# Tuning a minibinder against 3-hydroxyanthranilate 3,4-dioxygenase 2

The target is the enzyme 3-hydroxyanthranilate 3,4-dioxygenase 2 from *Aspergillus clavatus*. Its site is a surface of strands and loops, where a hydrophobic patch lies among charged side chains.

Target sequence: MNPMPLSPLFFATWLAENEDQLRPPVNNYCLYQGNDFILMAVGGPNERNDYHVNETEVCLQPSWCSREANEQEWFYQVKGDMLLRVVENNAFRDIPIKEGEMFLLPGNTPHNPVRFKDTIGLVMERQRPAGSRDRLRWYCTKGDHASPTIIREEVFHCSDLGTQLKPIIEQWQQDEDGRRCAECSCIADPK

The starting binder has 63 residues, forming two helices joined by a loop: GMTFAELKAEKERLLQQYIENYSRAQRSQDPEEREALDAENDELWDRKVEVRKQMMEIMRQMQ

Predicted starting complex, target first:
Amino acid sequence: MNPMPLSPLFFATWLAENEDQLRPPVNNYCLYQGNDFILMAVGGPNERNDYHVNETEVCLQPSWCSREANEQEWFYQVKGDMLLRVVENNAFRDIPIKEGEMFLLPGNTPHNPVRFKDTIGLVMERQRPAGSRDRLRWYCTKGDHASPTIIREEVFHCSDLGTQLKPIIEQWQQDEDGRRCAECSCIADPK
Amino acid sequence: GMTFAELKAEKERLLQQYIENYSRAQRSQDPEEREALDAENDELWDRKVEVRKQMMEIMRQMQ
């Protein structure tokens, strides 16, 4: 990866020259990778149905519950609207983020950022410390359930999101029986 | 034409309908229903883009 230049980046020009990198299949580009944060430009559509959880670190002693503050994500829509789906207080919640709006998602919140065609956003998040764990989780949308019902969950240590997620998501998409909800027997969409 | 406030309200209505259709398609197992919802969403998206263009033109005229 080329390092970012040492001078200010004029984003409008960068975007005009690089917008194709924000379209499928790539969808994103790391603008800045600081010591403890990452700033990404992200496009759509992203056609994924997984929820991501940056869960409290339980395998490190110091304060395993306190990691929620370090796992916040910040969103800003440069062009077009997106839909941020979350699970909060044991219920699904839809948070539209409209063009020109920004939103700071609290840590330890399962979220599915749904991105539509011809949209461009910025996402900032903290880098995860060593030993941290993330989860990908899929919920049933077909049955009439009283609360969010998990079909499948995968736990991993996030050291490289670009390479770790794809095999997990592809296994979900290819394994029809693994997409069956245990409560209603319906089979979830692959994406 | 429509005022800026009317256009903003229409754009928000179109987004709300788009999201509703998206969610209905996600709940549906009927391929014909899913295809119809996707087609309606393509039309809603095009209308939303047009409304946005009108809003930007009004803002330009305010300068």

All structures here are computed, and each verdict on binding is a prediction from a modeled interface, not a measurement. Every round mutates the incumbent, the best design so far, and is compared with it.

## Round 1: Ser23Ala/Ala25Trp

Q: What comes of shrinking one helix 1 side chain and enlarging another?

A: Ser23Ala/Ala25Trp is predicted to weaken binding, so the starting design stays. The binder's Ser23 hydrogen-bonds to target Arg85, which alanine only grazes. Trp25 adds bulk but merely brushes target Lys142, Asp189 and Lys191. Either mutation could be responsible.

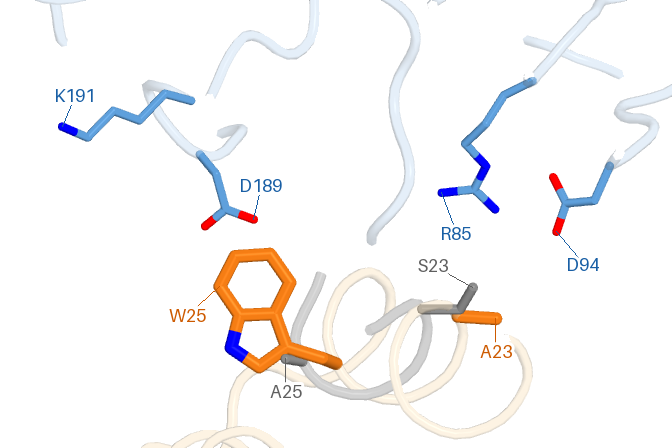
Ser23Ala/Ala25Trp near target Arg85, Asp94, Asp189 and Lys191, with old side chains gray, new ones orange and target residues blue. Throughout, dashed lines are the polar contacts of just the one model drawn; the text goes by what most predictions agree on, which may be fewer bonds.

## Round 2: Gln26Lys/Trp45His/Met56Leu

Q: How does lysine on helix 1 fare alongside histidine and leucine on helix 2?

A: Gln26Lys/Trp45His/Met56Leu is expected to be a stronger binder and becomes the incumbent. Lys26 gives up glutamine's hydrogen bond to target Arg85, keeps the backbone bonds to Thr141 and Lys142, and reaches the backbone of Lys191.

Where Trp45 lay against target Phe116, Lys117 and Thr119, the smaller, more polar His45 meets Lys117 and Asp118, hydrogen-bonding to the aspartate. Binder Asp42 also gains a salt bridge to Lys117, while Leu56 has no lasting contact. The new polar pairings plausibly suit these charged loops, though no single mutation can take the credit.

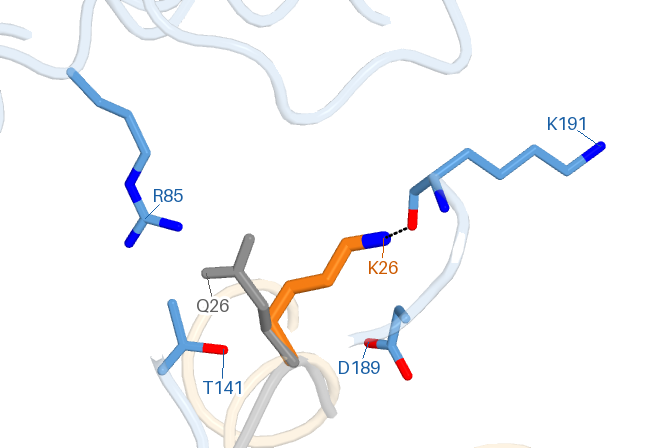
Gln26Lys with target Arg85, Thr141, Asp189 and Lys191.

## Round 3: Phe4Tyr/Tyr18Phe/Met62Ala

Q: Does it matter if two aromatics swap and a methionine shortens?

A: Phe4Tyr/Tyr18Phe/Met62Ala leaves predicted binding about the same and is not kept. On helix 1, Phe18 rests against target Phe116 as tyrosine did, suggesting that the hydroxyl is dispensable. Binder positions 4 and 62 lie outside the interface.

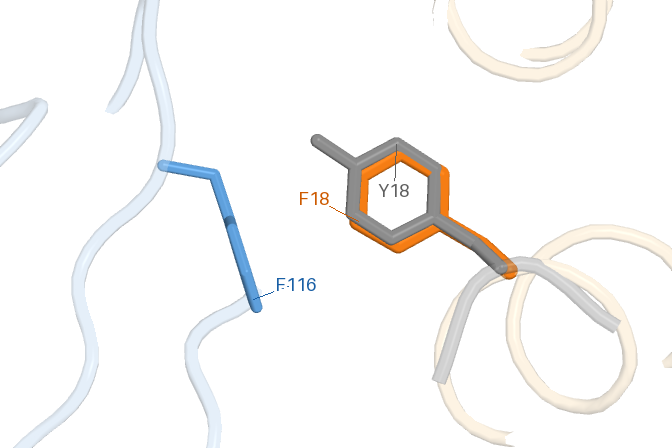
Tyr18Phe beside target Phe116.

## Round 4: Glu12Leu/Ile19Asn/Ser28Glu

Q: What if two helix 1 positions switch polarity and the loop gains an acid?

A: Glu12Leu/Ile19Asn/Ser28Glu is expected to be a far weaker binder and is discarded. Its placement on the target is too uncertain to read new contacts. In the incumbent, Glu12 skims target Lys98, Ile19 nestles against Leu83 and Pro96, and Ser28 makes a backbone hydrogen bond to Lys142. Polar asparagine probably suits the greasy Leu83 and Pro96 poorly, but the other mutations may contribute.

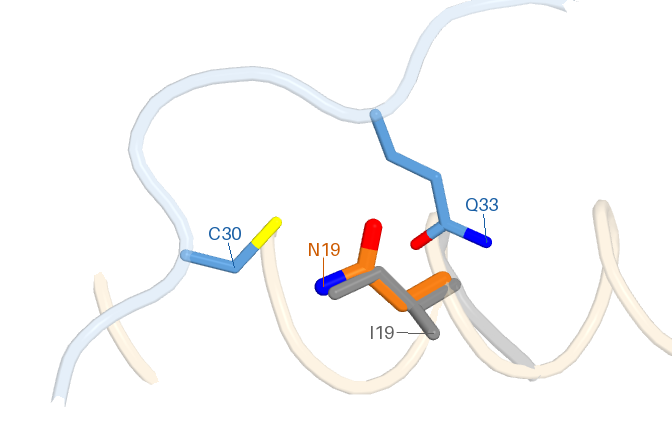
Ile19Asn with target Cys30 and Gln33, the old binder overlaid on the new pose.

## Round 5: Tyr22His/Lys26Gln/His45Glu

Q: What happens when glutamine returns, joined by a smaller ring and a glutamate?

A: Tyr22His/Lys26Gln/His45Glu is predicted to weaken binding slightly, and the incumbent holds. Tyr22 on helix 1 spans target Arg85, Val114 and Phe116, whereas histidine engages only Arg85, adding a hydrogen bond. Gln26 regains target Arg85 but loses Lys191, and Glu45 trades the bond to target Asp118 for one to the Lys117 backbone. Reduced hydrophobic cover may matter, although contacts elsewhere both form and break.

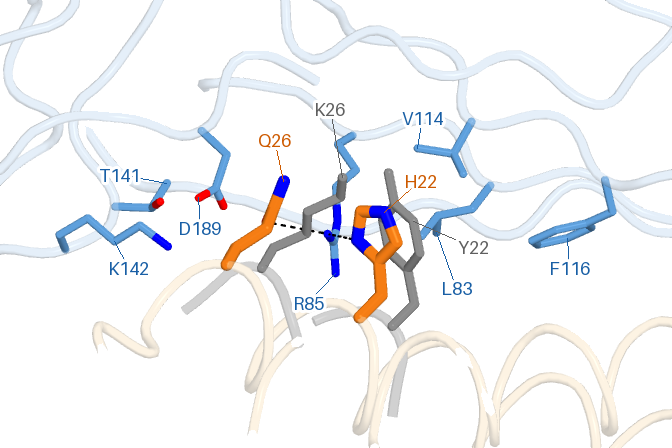
Lys26Gln and Tyr22His among target Leu83, Arg85, Val114, Phe116, Thr141, Lys142 and Asp189.

## Round 6: Ala25Val/Gln29Asn/Met59Ala

Q: What do size changes around the loop and on helix 2 do?

A: Ala25Val/Gln29Asn/Met59Ala is predicted to strengthen binding slightly, and all three carry forward. Val25 and Asn29 only graze target Lys142, like their predecessors, and position 29 no longer brushes target Cys186. Binder position 59 stays off the interface. These contacts do not explain the gain.

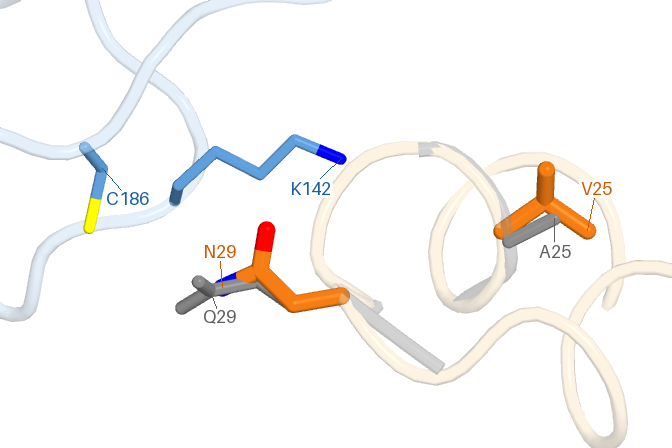
Gln29Asn and Ala25Val near target Lys142 and Cys186.

## Round 7: Asn29Ser/Glu43Ile

Q: How about a smaller loop residue and one less acid on helix 2?

A: With Asn29Ser/Glu43Ile, expected binding is essentially unchanged, so the incumbent stays. Ser29 touches target Lys142 as lightly as asparagine does, and neither side chain at binder position 43 engages the target.

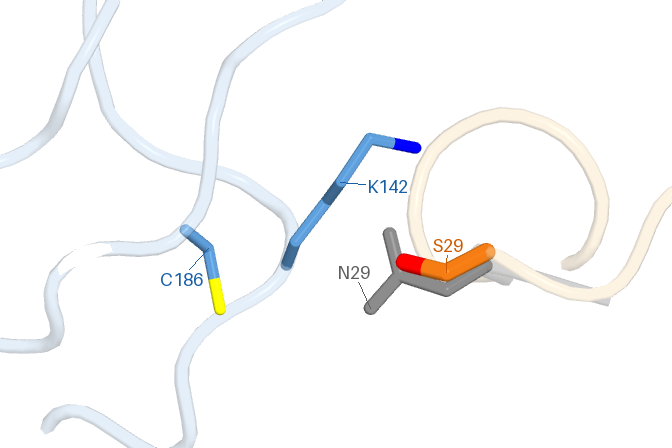
Asn29Ser near target Lys142 and Cys186.

## Round 8: Tyr18Phe/Glu20Ala/Glu43Ile

Q: What follows from removing a hydroxyl and two negative charges?

A: Tyr18Phe/Glu20Ala/Glu43Ile is predicted to bind about as well as the incumbent and is set aside. Phe18 preserves the contact with target Phe116, while binder positions 20 and 43 still lack a steady partner. Elsewhere, binder Lys11 gains a salt bridge to target Glu99 and binder Asp42 loses its bridge to Lys117, among shifts that may cancel.

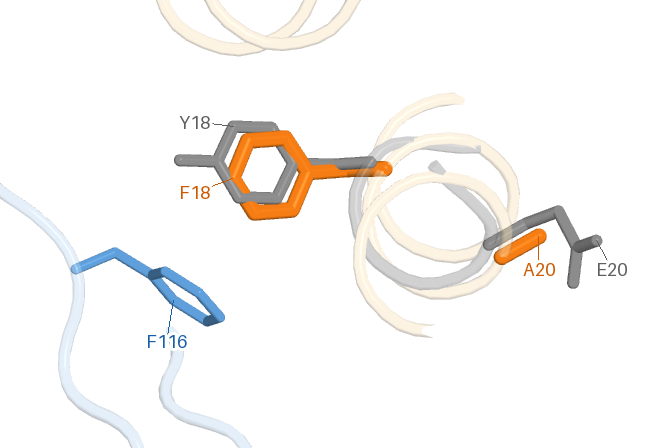
Tyr18Phe and Glu20Ala with target Phe116.

## Round 9: Pro31Arg/Lys53Arg

Q: Do two arginines on helix 2 change anything?

A: Pro31Arg/Lys53Arg makes little difference to predicted binding and is not adopted. Neither position holds on to the target before or after, which probably leaves the arginines little to offer.

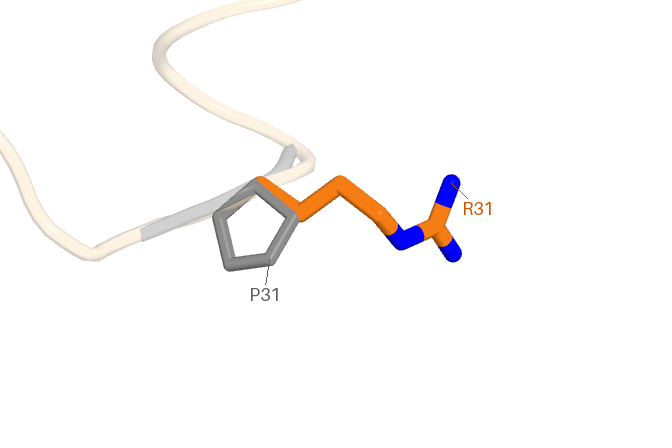
Pro31Arg, with no target residue near enough to draw.

## Round 10: Tyr18Phe/Ser23Val

Q: How does phenylalanine fare when paired with a valine on helix 1?

A: Tyr18Phe/Ser23Val is expected to be a slightly stronger binder and takes over as incumbent. Phe18 still leans on target Phe116. Val23 loses serine's hydrogen bond to target Arg85 and only skims Arg85 and Asp94, so that bond appears optional. Tyr18Phe's earlier neutral rounds point toward valine as the contributor, but it is never tested alone, and the contacts show no clear cause.

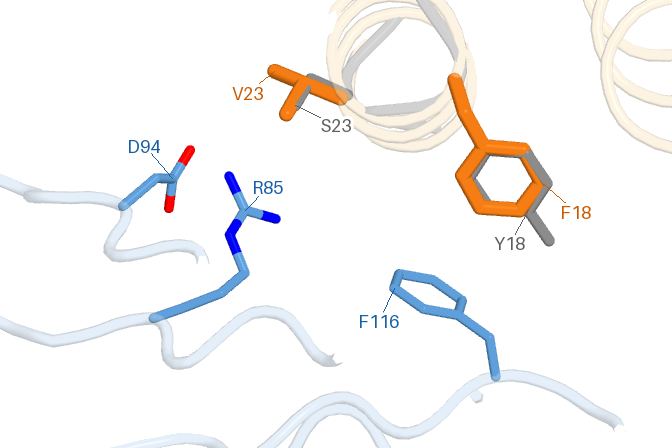
Ser23Val and Tyr18Phe with target Arg85, Asp94 and Phe116.

## Round 11: Arg24Gln/Pro31Thr/Glu43Ile

Q: What is the effect of replacing two charged residues and a proline?

A: Predicted binding stays about level with Arg24Gln/Pro31Thr/Glu43Ile, and the incumbent remains. None of these helical positions makes lasting contact with the target in either form, which fits the result.

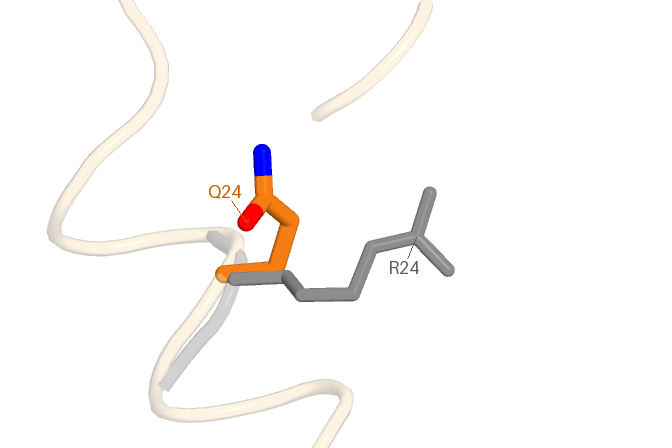
Arg24Gln, with no target residue within drawing range.

## Round 12: Glu12Trp/Val25Trp/Asn29Trp

Q: How does the site respond to three tryptophans?

A: Glu12Trp/Val25Trp/Asn29Trp is predicted to weaken binding and is dropped. Trp12 replaces a salt bridge to target Lys98 with packing, and binder Leu15 loses its contact with that lysine. Trp25 grazes target Asp189 instead of Lys142, while Trp29 presses against Lys142 and Cys186, which asparagine only brushed. Large rings may be a poor trade on this mostly charged surface, though their separate effects are unknown.

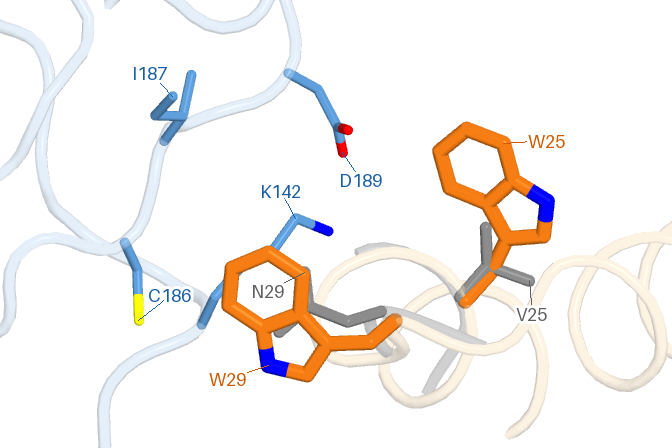
Asn29Trp and Val25Trp with target Lys142, Cys186, Ile187 and Asp189.

## Round 13: Lys11Tyr/Ser28Val/His45Ser

Q: What if both helices and the loop change together?

A: Lys11Tyr/Ser28Val/His45Ser is expected to be a weaker binder, leaving the incumbent in place. Tyr11 packs against and hydrogen-bonds to target Asp81, which lysine hardly reached, and Val28 retains the backbone bond to target Lys142. Ser45, however, loses histidine's hold on target Lys117 and Asp118, and binder Arg52 loses its salt bridge to Glu99. Serine may be too short, with the helix 2 losses outweighing the gains.

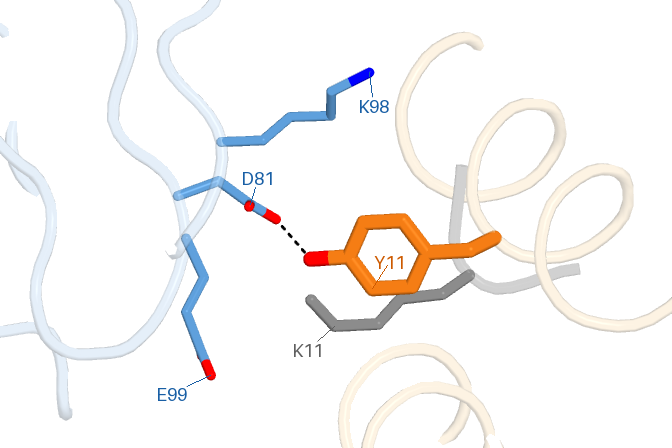
Lys11Tyr with target Asp81, Lys98 and Glu99.

## Round 14: Tyr22Ala/Ser28Asp

Q: What do alanine on helix 1 and aspartate in the loop bring?

A: Tyr22Ala/Ser28Asp is predicted to weaken binding greatly and is rejected. No reliable bound arrangement emerges. The incumbent's Tyr22 covers target Leu83, Val114 and Phe116, a patch alanine is probably too small to span. Aspartate might also disturb the loop where Ser28 bonds to target Lys142. Both of the largest predicted losses combine a lost hydrophobic contact with an acid at position 28, so these causes cannot be separated.

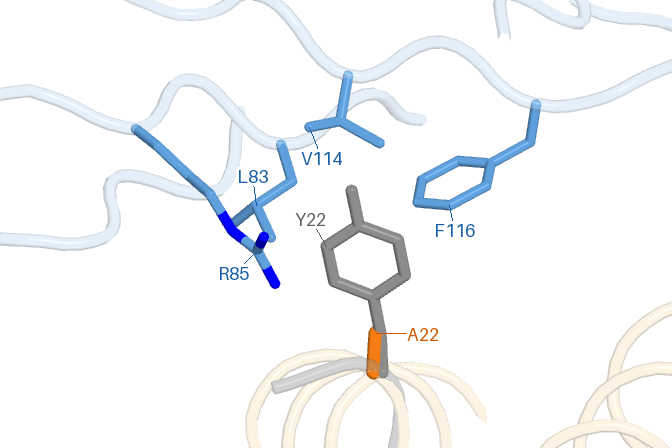
Tyr22Ala with target Leu83, Arg85, Val114 and Phe116.

## The final design

The best design is the incumbent from round 10: GMTFAELKAEKERLLQQFIENYVRVKRSNDPEEREALDAENDELHDRKVEVRKQMLEIARQMQ

It carries Tyr18Phe/Ser23Val/Ala25Val/Gln26Lys/Gln29Asn/Trp45His/Met56Leu/Met59Ala. It is expected to be a far stronger binder than the start, and its interface is modeled with confidence.

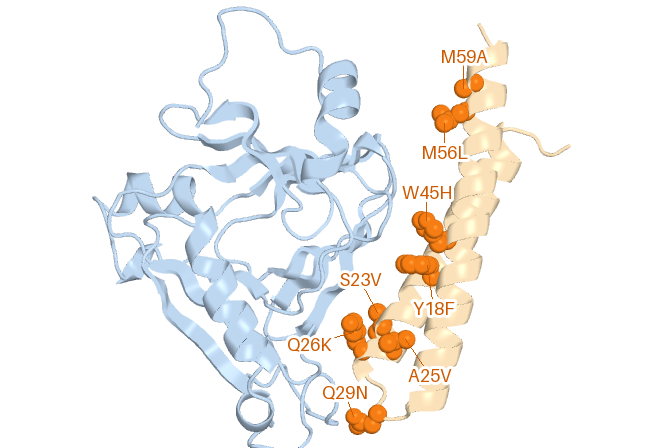
The final complex, with the target pale blue, the binder pale orange and side chains that differ from the start as orange spheres.

## What this target wants

The predictions favor a hydrophobic face on helix 1: Leu15 against target Asp81 and Lys98, an aromatic at 18 against Phe116, Ile19 on Leu83 and Pro96, and a large ring at 22 across Leu83, Val114 and Phe116.

Around that face, they favor polar partners. Binder Glu12, Arg34, Lys48 and Arg52 form salt bridges with target Lys98, Asp189, Asp81 and Glu99, respectively. Binder His45 hydrogen-bonds to target Asp118, while binder Lys26 and Ser28 hold target Thr141, Lys142 and Lys191 through bonds involving the backbone.

Modest side chains suffice at binder positions 23, 25 and 29, and mutations confined to positions off the interface do little. The changes to avoid, all judged in combinations, are a polar residue at 19, a smaller one at 22, an acid at 28, serine at 45, and tryptophan at 12, 25 or 29.